Interviewer: The binder covers a surface of the co-chaperonin GroES made up of its C-terminal strand, a long loop nearer the N-terminus, and neighboring residues.

The target sequence is: MNLKPLADRVIVKPAPAEEKTKGGLYIPDTGKEKPMYGEVVAVGPGKVSDAGQVVAMQVKAGDKVLYGKYSGTEVHVEGEDYLIMRESDIFAILG

The starting design, an 85-residue minibinder, is: SMSEYEALKLFLKLLAEENGMTVKFVEGAKPPTIEDFVDWMKDEEVQEVAMEIAVEHPEVREVVRELFKEVGDFKKFERYMKKNQ

Modelled complex:
């Protein structure tokens, strides 16, 4: 993937329908709404604060995440669908 | 008393733990809402675990009740709670 997110942006690959999370939990795909579960593919370097400091990202590539139902913007890259969202759209990392 | 946001976070943590997972919440994230989880609650296996959690954890009971109301299964939830406390 050639996309490099800026600032606090995160690229997420939504989980396929019926894919179970670790431990058997899964999120149904209704066909009309985006899944709330996916994998972080890439992260930006972090926001620059008003004081000029980089605010470290809390998520990293490879993380399994839960995010808001209507969060993110769809992009097509190399035949695959991804979401671009802000880190603040992600509320949890699953381990 | 616990806010809806904090109760929803605790419910998610308990649900994940029942499935052998851990949850780390992102600091400064937008608060999740009941509506973020409605489609998830349409799954009957998720509903069964949620009702068991609601029996065992009074502090999340109201959030779980609201989830069942949103998916249209309020009577199912109330019957379960009467049978099991």
């Amino acid at each position: 993937m050639n996309l490099k997110p800026l600032a606090d942006r995160v690229i997420v690959k939504p989980a396929p329908a019926e894919e179970k999370t670790k431990g058997g939990l899964y999120i149904p795909d209704t066909g009309k709404e985006k899944p709330m579960y996916g994998e972080v593919v890439a992260v930006g370097p972090g926001k620059v604060s008003d004081a000029g400091q980089v605010v470290a990202m809390q998520v990293k590539a490879g993380d399994k995440v839960l995010y808001g139902k209507y969060s993110g913007t769809e992009v097509h890259v190399e035949g695959e669908d991804y979401l671009i969202m802000r880190e603040s759209d992600i509320f949890a990392i699953l381990g | 008393s616990m806010s809806e946001y904090e109760a929803l976070k605790l419910f998610l943590k308990l649900l994940a733990e029942e499935n052998g997972m851990t949850v780390k919440f992102v600091e400064g994230a937008k608060p999740p809402t009941i509506e973020d989880f409605v489609d998830w609650m349409k799954d009957e296996e998720v509903q069964e675990v949620a009702m068991e959690i609601a029996v065992e954890h009074p502090e999340v009971r109201e959030v779980v009740r609201e989830l069942f109301k949103e998916v249209g299964d309020f009577k199912k939830f109330e019957r379960y709670m009467k049978k099991n406390q």

How do they meet?

Designer: All structures and binding outcomes here are computed predictions, not measurements. Binder Thr22, Lys24 and Val26 pair backbone to backbone with target Gly95, Ile93 and Phe91. On the binder's second helix, Trp40 rests against target Leu25 and Ile27, while Asp39 forms a salt bridge with target Lys69.

Interviewer: The first step gives the binder methionine in place of Leu15, lysine in place of Pro31 and asparagine in place of Val46. True or false: this would outperform the start.

Designer: True, it is predicted to bind better, and it becomes the current lead. Position 15, in the first helix, loses its contact with target Leu25. Lys31 grazes target Phe91, and Asn46 brushes target Leu25 and Tyr26. These faint contacts don't explain the gain.

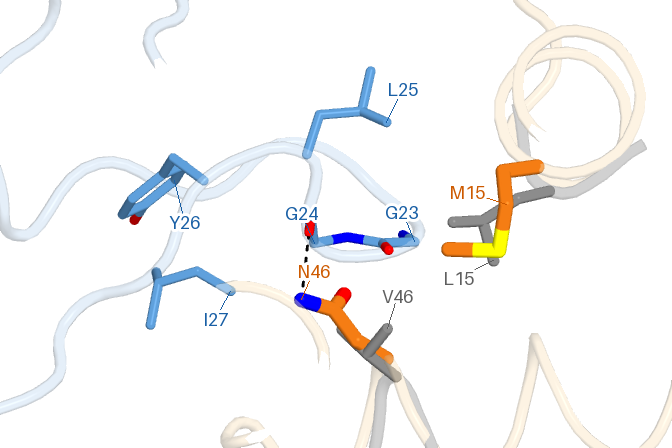
Asparagine in place of Val46 and methionine in place of Leu15, with old side chains gray, new ones orange, and target Gly23 through Ile27 blue. These views use one predicted model apiece and draw its polar contacts as dashes; the discussion ignores those that don't recur across predictions.

Interviewer: How does binding change with isoleucine in place of Val26, phenylalanine in place of Asp36 and lysine in place of Glu45?

Designer: Predicted binding stays about level, so the lead stands. In its loop, Ile26 trades target Glu87 for Gln58 and Ile93. Phe36 meets target Met36 but gives up a hydrogen bond to target Lys69, and Lys45 puts a positive charge near target Lys20. Gains and costs may cancel.

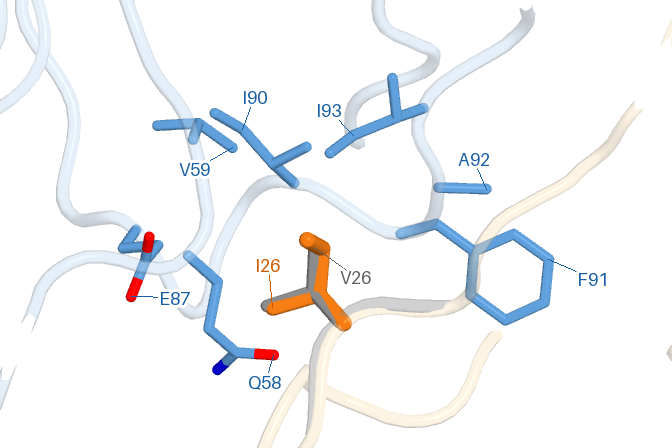
Isoleucine in place of Val26, near target Gln58, Ile90, Phe91 and Ile93.

Interviewer: Is glutamate in place of Met21, with valine in place of Trp40, expected to enhance or reduce affinity?

Designer: It is expected to reduce it. Loop residue Met21 lies against target Leu25, whereas Glu21 hydrogen-bonds to target Thr21 and Lys22. Val40 hardly reaches the loop that tryptophan covers. Both remove hydrophobic packing from target Leu25, which may be costly in combination.

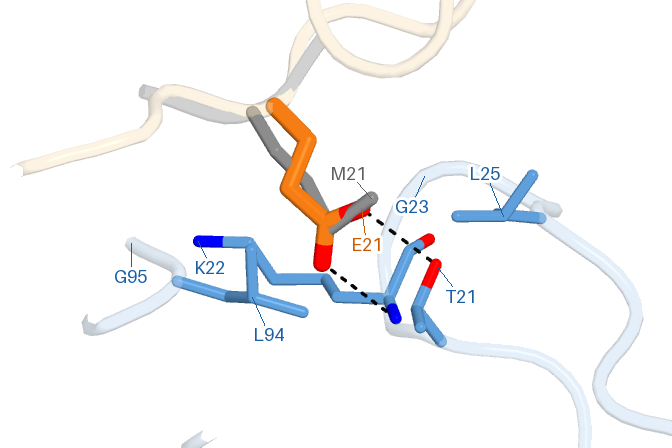
Glutamate in place of Met21, near target Thr21, Lys22, Leu25 and Leu94.

Interviewer: Does glutamate in place of Lys24, with methionine in place of Phe37, show enhanced affinity over the lead?

Designer: No, computed affinity is diminished. In the binder's strand, Glu24 keeps the backbone bond to target Ile93 but no longer packs against it. Met37 still contacts target Phe91. That points toward position 24, without isolating it.

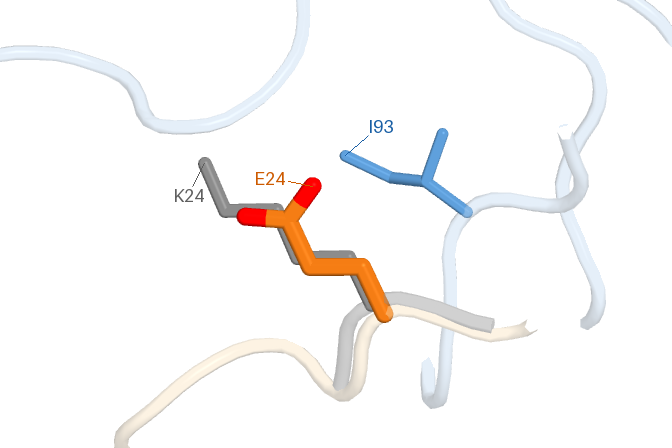
Glutamate in place of Lys24, beside target Ile93.

Interviewer: Take tyrosine in place of Met15, leucine in place of Phe25 and asparagine in place of Asp36. Is that worth pursuing?

Designer: No, it is predicted to bind far worse. In the lead, Phe25 sits on target Ala92, Asp36 engages target Lys69 and Phe91, and Met15 has no stable partner. The variant cannot be placed reliably on GroES, so there are no new contacts to interpret.

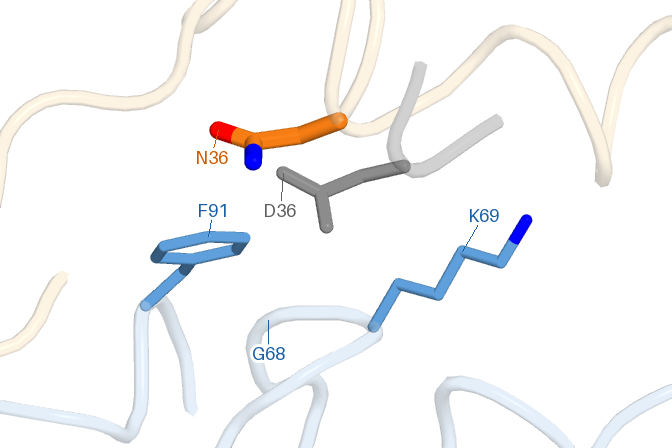
Asparagine in place of Asp36, near target Gly68, Lys69 and Phe91.

Interviewer: True or false: tyrosine in place of both Pro32 and Asp39 would outperform the lead.

Designer: False, it is expected to underperform. Tyr32 keeps its loop against target Phe91 and adds hydrogen bonds to the backbone of target Gly68 and Asp89. Tyr39 bonds to target Glu33. But target Lys69 loses both its salt bridge and its hydrogen bond with binder Asp36, which may outweigh the additions.

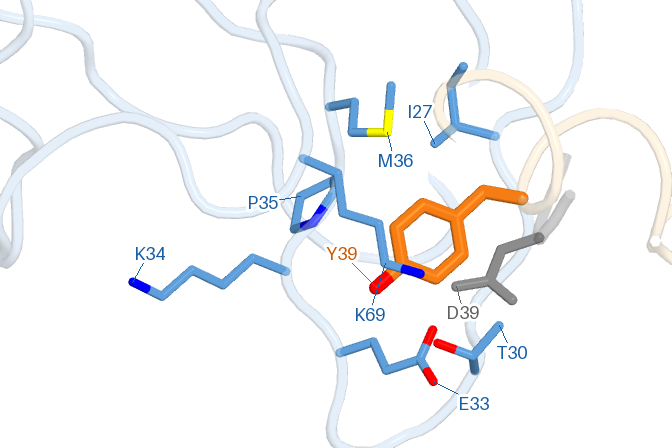
Tyrosine in place of Asp39, near target Glu33, Met36 and Lys69.

Interviewer: Next come proline in place of Val23, isoleucine in place of Lys24 and aspartate in place of Glu27. Enhancing or reducing?

Designer: They are expected to reduce affinity sharply. Ile24 loses the packing against target Ile93, though the backbone bonds at binder positions 24 and 27 survive. Pro23 skims the target strand as valine does, but proline generally suits strands poorly and may strain this one.

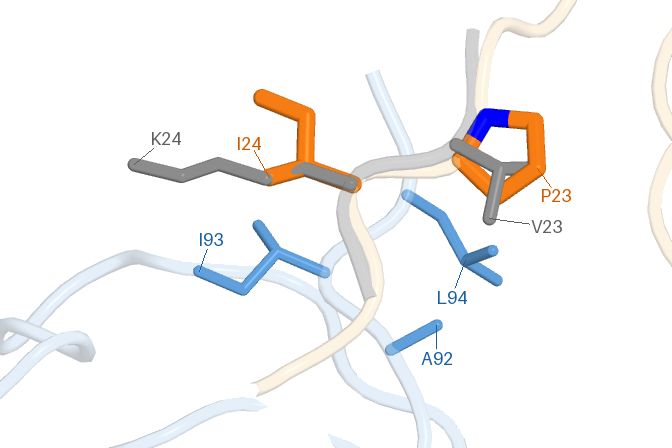
Isoleucine in place of Lys24 and proline in place of Val23, beside target Ala92, Ile93 and Leu94.

Interviewer: Is affinity enhanced by tryptophan in place of Val23, isoleucine in place of Trp40 and valine in place of Asn46?

Designer: No, modelled affinity is comparable, and the lead stays. Trp23 spreads across target Tyr37, Leu66 and Ala92 through Leu94, while Val46 settles on target Leu25 and Tyr26. Ile40 keeps target Leu25 and gains Met36, but loses Ile27, Pro35 and Leu66. Packing added in one place may offset packing lost in another.

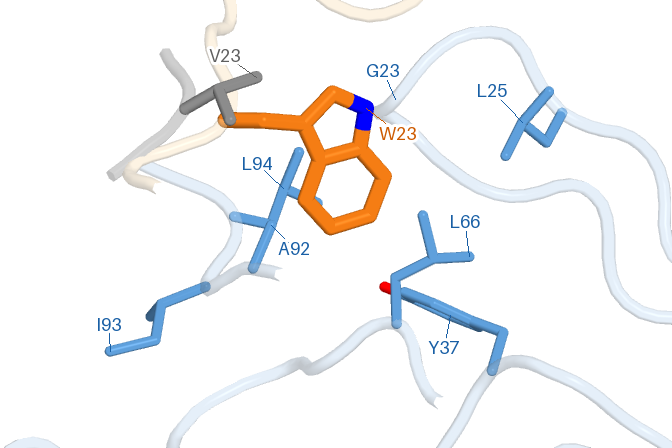
Tryptophan in place of Val23, near target Tyr37, Leu66 and Leu94.

Interviewer: Is leucine in place of Thr22, with methionine in place of Lys24, worth pursuing?

Designer: No, predicted binding is much weaker. The backbone bonds to target Gly95 and Ile93 persist, and Met24 even retains the packing, yet the binder shifts on the target. The local contacts don't explain the drop, but they suggest that covering target Ile93 is not enough.

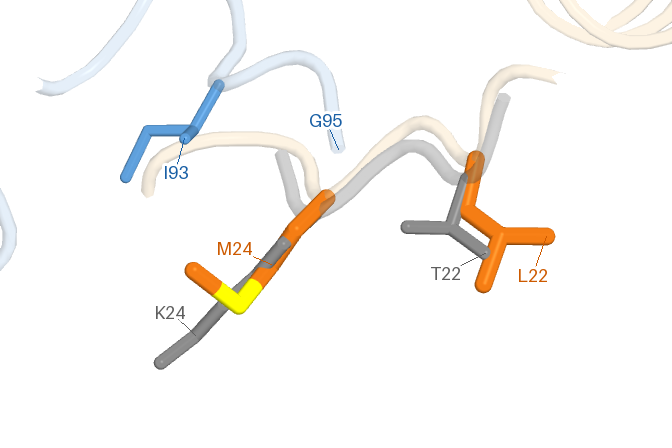
Methionine in place of Lys24 and leucine in place of Thr22, beside target Ile93 and Gly95.

Interviewer: True or false: isoleucine in place of Pro32, valine in place of Trp40 and serine in place of Asn46 would beat the lead.

Designer: False, the two are predicted to roughly tie. Ile32 still meets target Phe91, Val40 only grazes target Met36, and Ser46 makes no lasting contact. So tryptophan seems dispensable here, perhaps because binder Val26 and Asp39 pick up target Ala92 and Glu33, respectively.

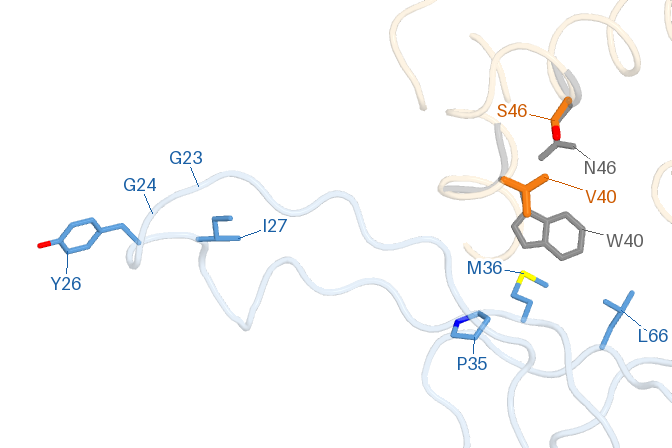
Valine in place of Trp40 and serine in place of Asn46, near target Tyr26, Ile27, Met36 and Leu66.

Interviewer: Briefly, what do methionine in place of Glu27 and leucine in place of Phe37 do?

Designer: They leave computed binding about as it is. Loop position 27 bonds to target Gln58 through its own backbone, which probably explains its tolerance. Leu37 loses target Phe91 and just brushes Met36, while binder Asp39 gains target Thr30. Neither mutation is kept.

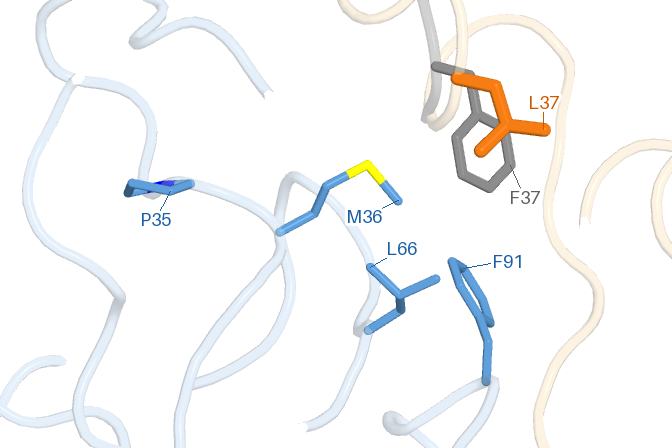
Leucine in place of Phe37, near target Met36, Leu66 and Phe91.

Interviewer: Would isoleucine in place of Leu12, glycine in place of Asp36 and isoleucine in place of Phe37 enhance or reduce affinity?

Designer: A reduction is expected. In the first helix, Ile12 loosens the contact with target Leu66. Gly36 loses the bond to target Lys69, and positions 36 and 37 both leave target Phe91, with Ile37 meeting target Met36 instead. Glycine may also destabilize the second helix. Contacts gained elsewhere apparently don't compensate.

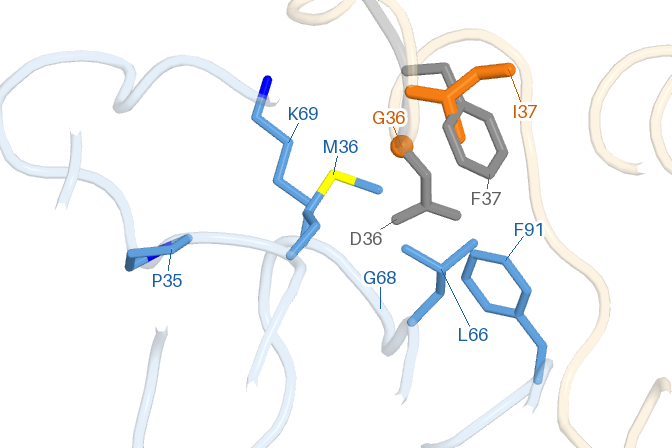
Glycine in place of Asp36 and isoleucine in place of Phe37, near target Met36, Lys69 and Phe91.

Interviewer: Does affinity rise with glycine in place of Ala29, proline in place of Phe37 and phenylalanine in place of Asp39?

Designer: No, it is predicted to fall steeply. Loop position 29 remains peripheral, but Pro37 loses target Phe91 and could distort its helix. Phe39 lies against target Lys69 without pairing with its charge, and binder Lys30 loses its salt bridge to target Asp89. Any of these could contribute.

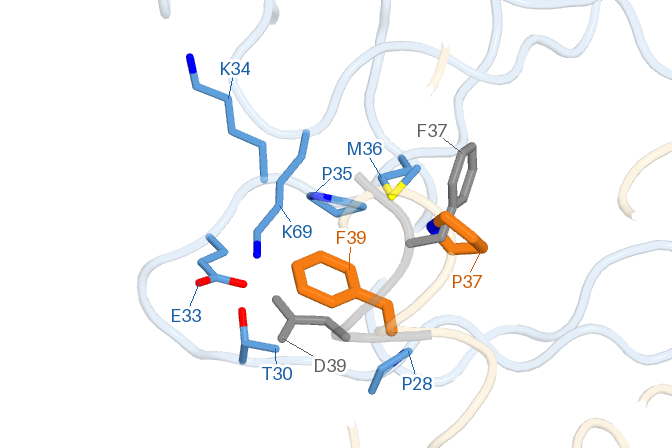
Phenylalanine in place of Asp39 and proline in place of Phe37, near target Glu33, Met36 and Lys69.

Interviewer: Is serine in place of Lys24, with leucine in place of Lys31, a step worth taking?

Designer: No, it is modelled to bind worse. Ser24 preserves the backbone bond but seems too short to lie across target Ile93. In the loop, Leu31 gives up only a glancing contact with target Phe91, so position 24 is the likelier cause.

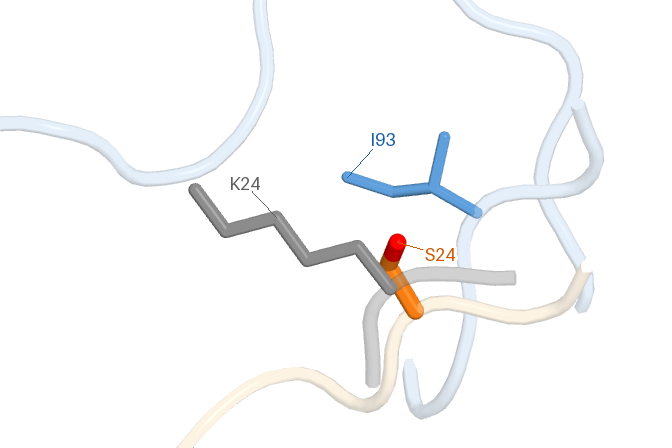
Serine in place of Lys24, beside target Ile93.

Interviewer: True or false: asparagine in place of each of Lys24, Glu27 and Asp36 would outperform the lead.

Designer: False, it is predicted to fall short. Asn27 maintains the bond to target Gln58, but Asn24 loses the packing on target Ile93. Asn36 stays against target Phe91 without bonding to Lys69, so similar shape doesn't guarantee the same hydrogen bonds.

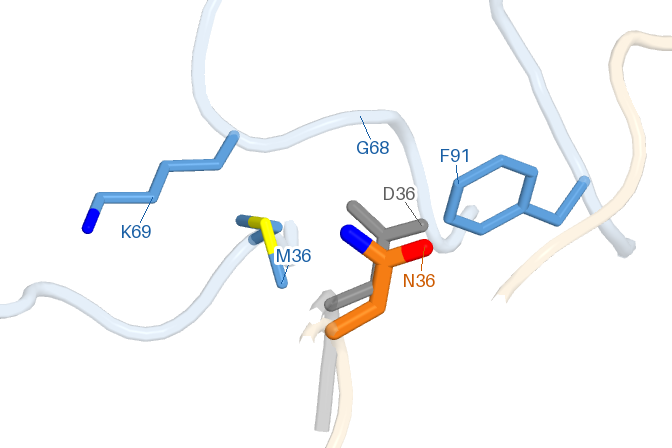
Asparagine in place of Asp36, near target Met36, Lys69 and Phe91.

Interviewer: How does binding respond to valine in place of Ala16 and isoleucine in place of Val26?

Designer: They boost predicted binding, and this becomes the current lead. From the first helix, Val16 reaches target Leu94, where alanine has no consistent contact. Ile26 again adds target Gln58 and Ile93 while keeping its backbone bond to Phe91. Slightly larger hydrophobic side chains plausibly fill space along the target strand, though neither mutation is tested alone.

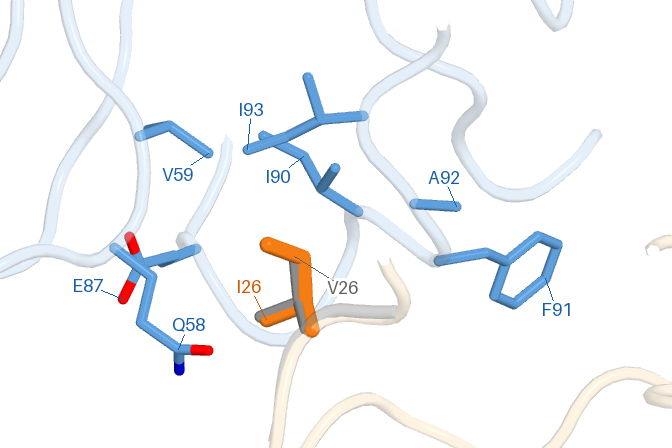
Isoleucine in place of Val26, near target Gln58, Ile90, Phe91 and Ile93.

Interviewer: Which design is best overall?

Designer: That one, with a confidently modelled interface and far better predicted binding than the start. It carries Met15, Lys31 and Asn46 from the first step, plus Val16 and Ile26.

Its sequence is: SMSEYEALKLFLKLMVEENGMTVKFIEGAKKPTIEDFVDWMKDEENQEVAMEIAVEHPEVREVVRELFKEVGDFKKFERYMKKNQ

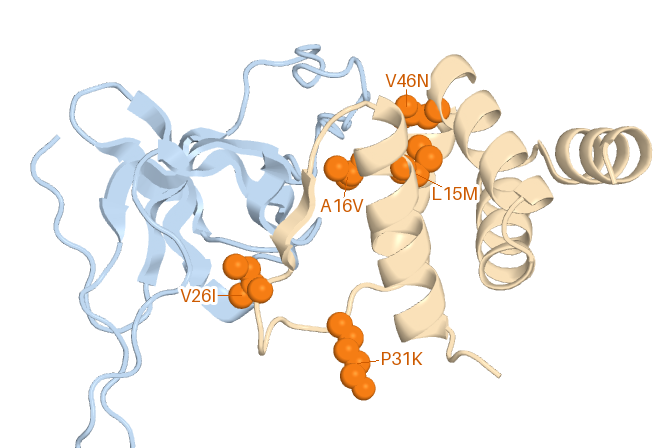
The whole final complex, with the target pale blue, the binder pale orange, and side chains that differ from the start as orange spheres.

Interviewer: What does this target want from a binder?

Designer: The predictions favor backbone pairing through binder positions 22, 24 and 26, flanked by hydrophobic side chains: Leu12 on target Leu66, Val16 on target Leu94, Phe25 on target Ala92, and Ile26 on target Ile90, Phe91 and Ile93. They favor keeping Lys24, since every variant replacing it fares worse, though always alongside other mutations.

They also favor aspartates at binder positions 36 and 39, facing target Lys69, although a variant with Phe36 ties. Binder Phe37 and Trp40 cover target Phe91 and the long loop, yet smaller hydrophobic residues there can tie in some combinations.

The predictions disfavor variants with proline in the pairing strand, proline or glycine in the second helix, glutamate at position 21, or an aromatic ring replacing the salt bridge at position 39.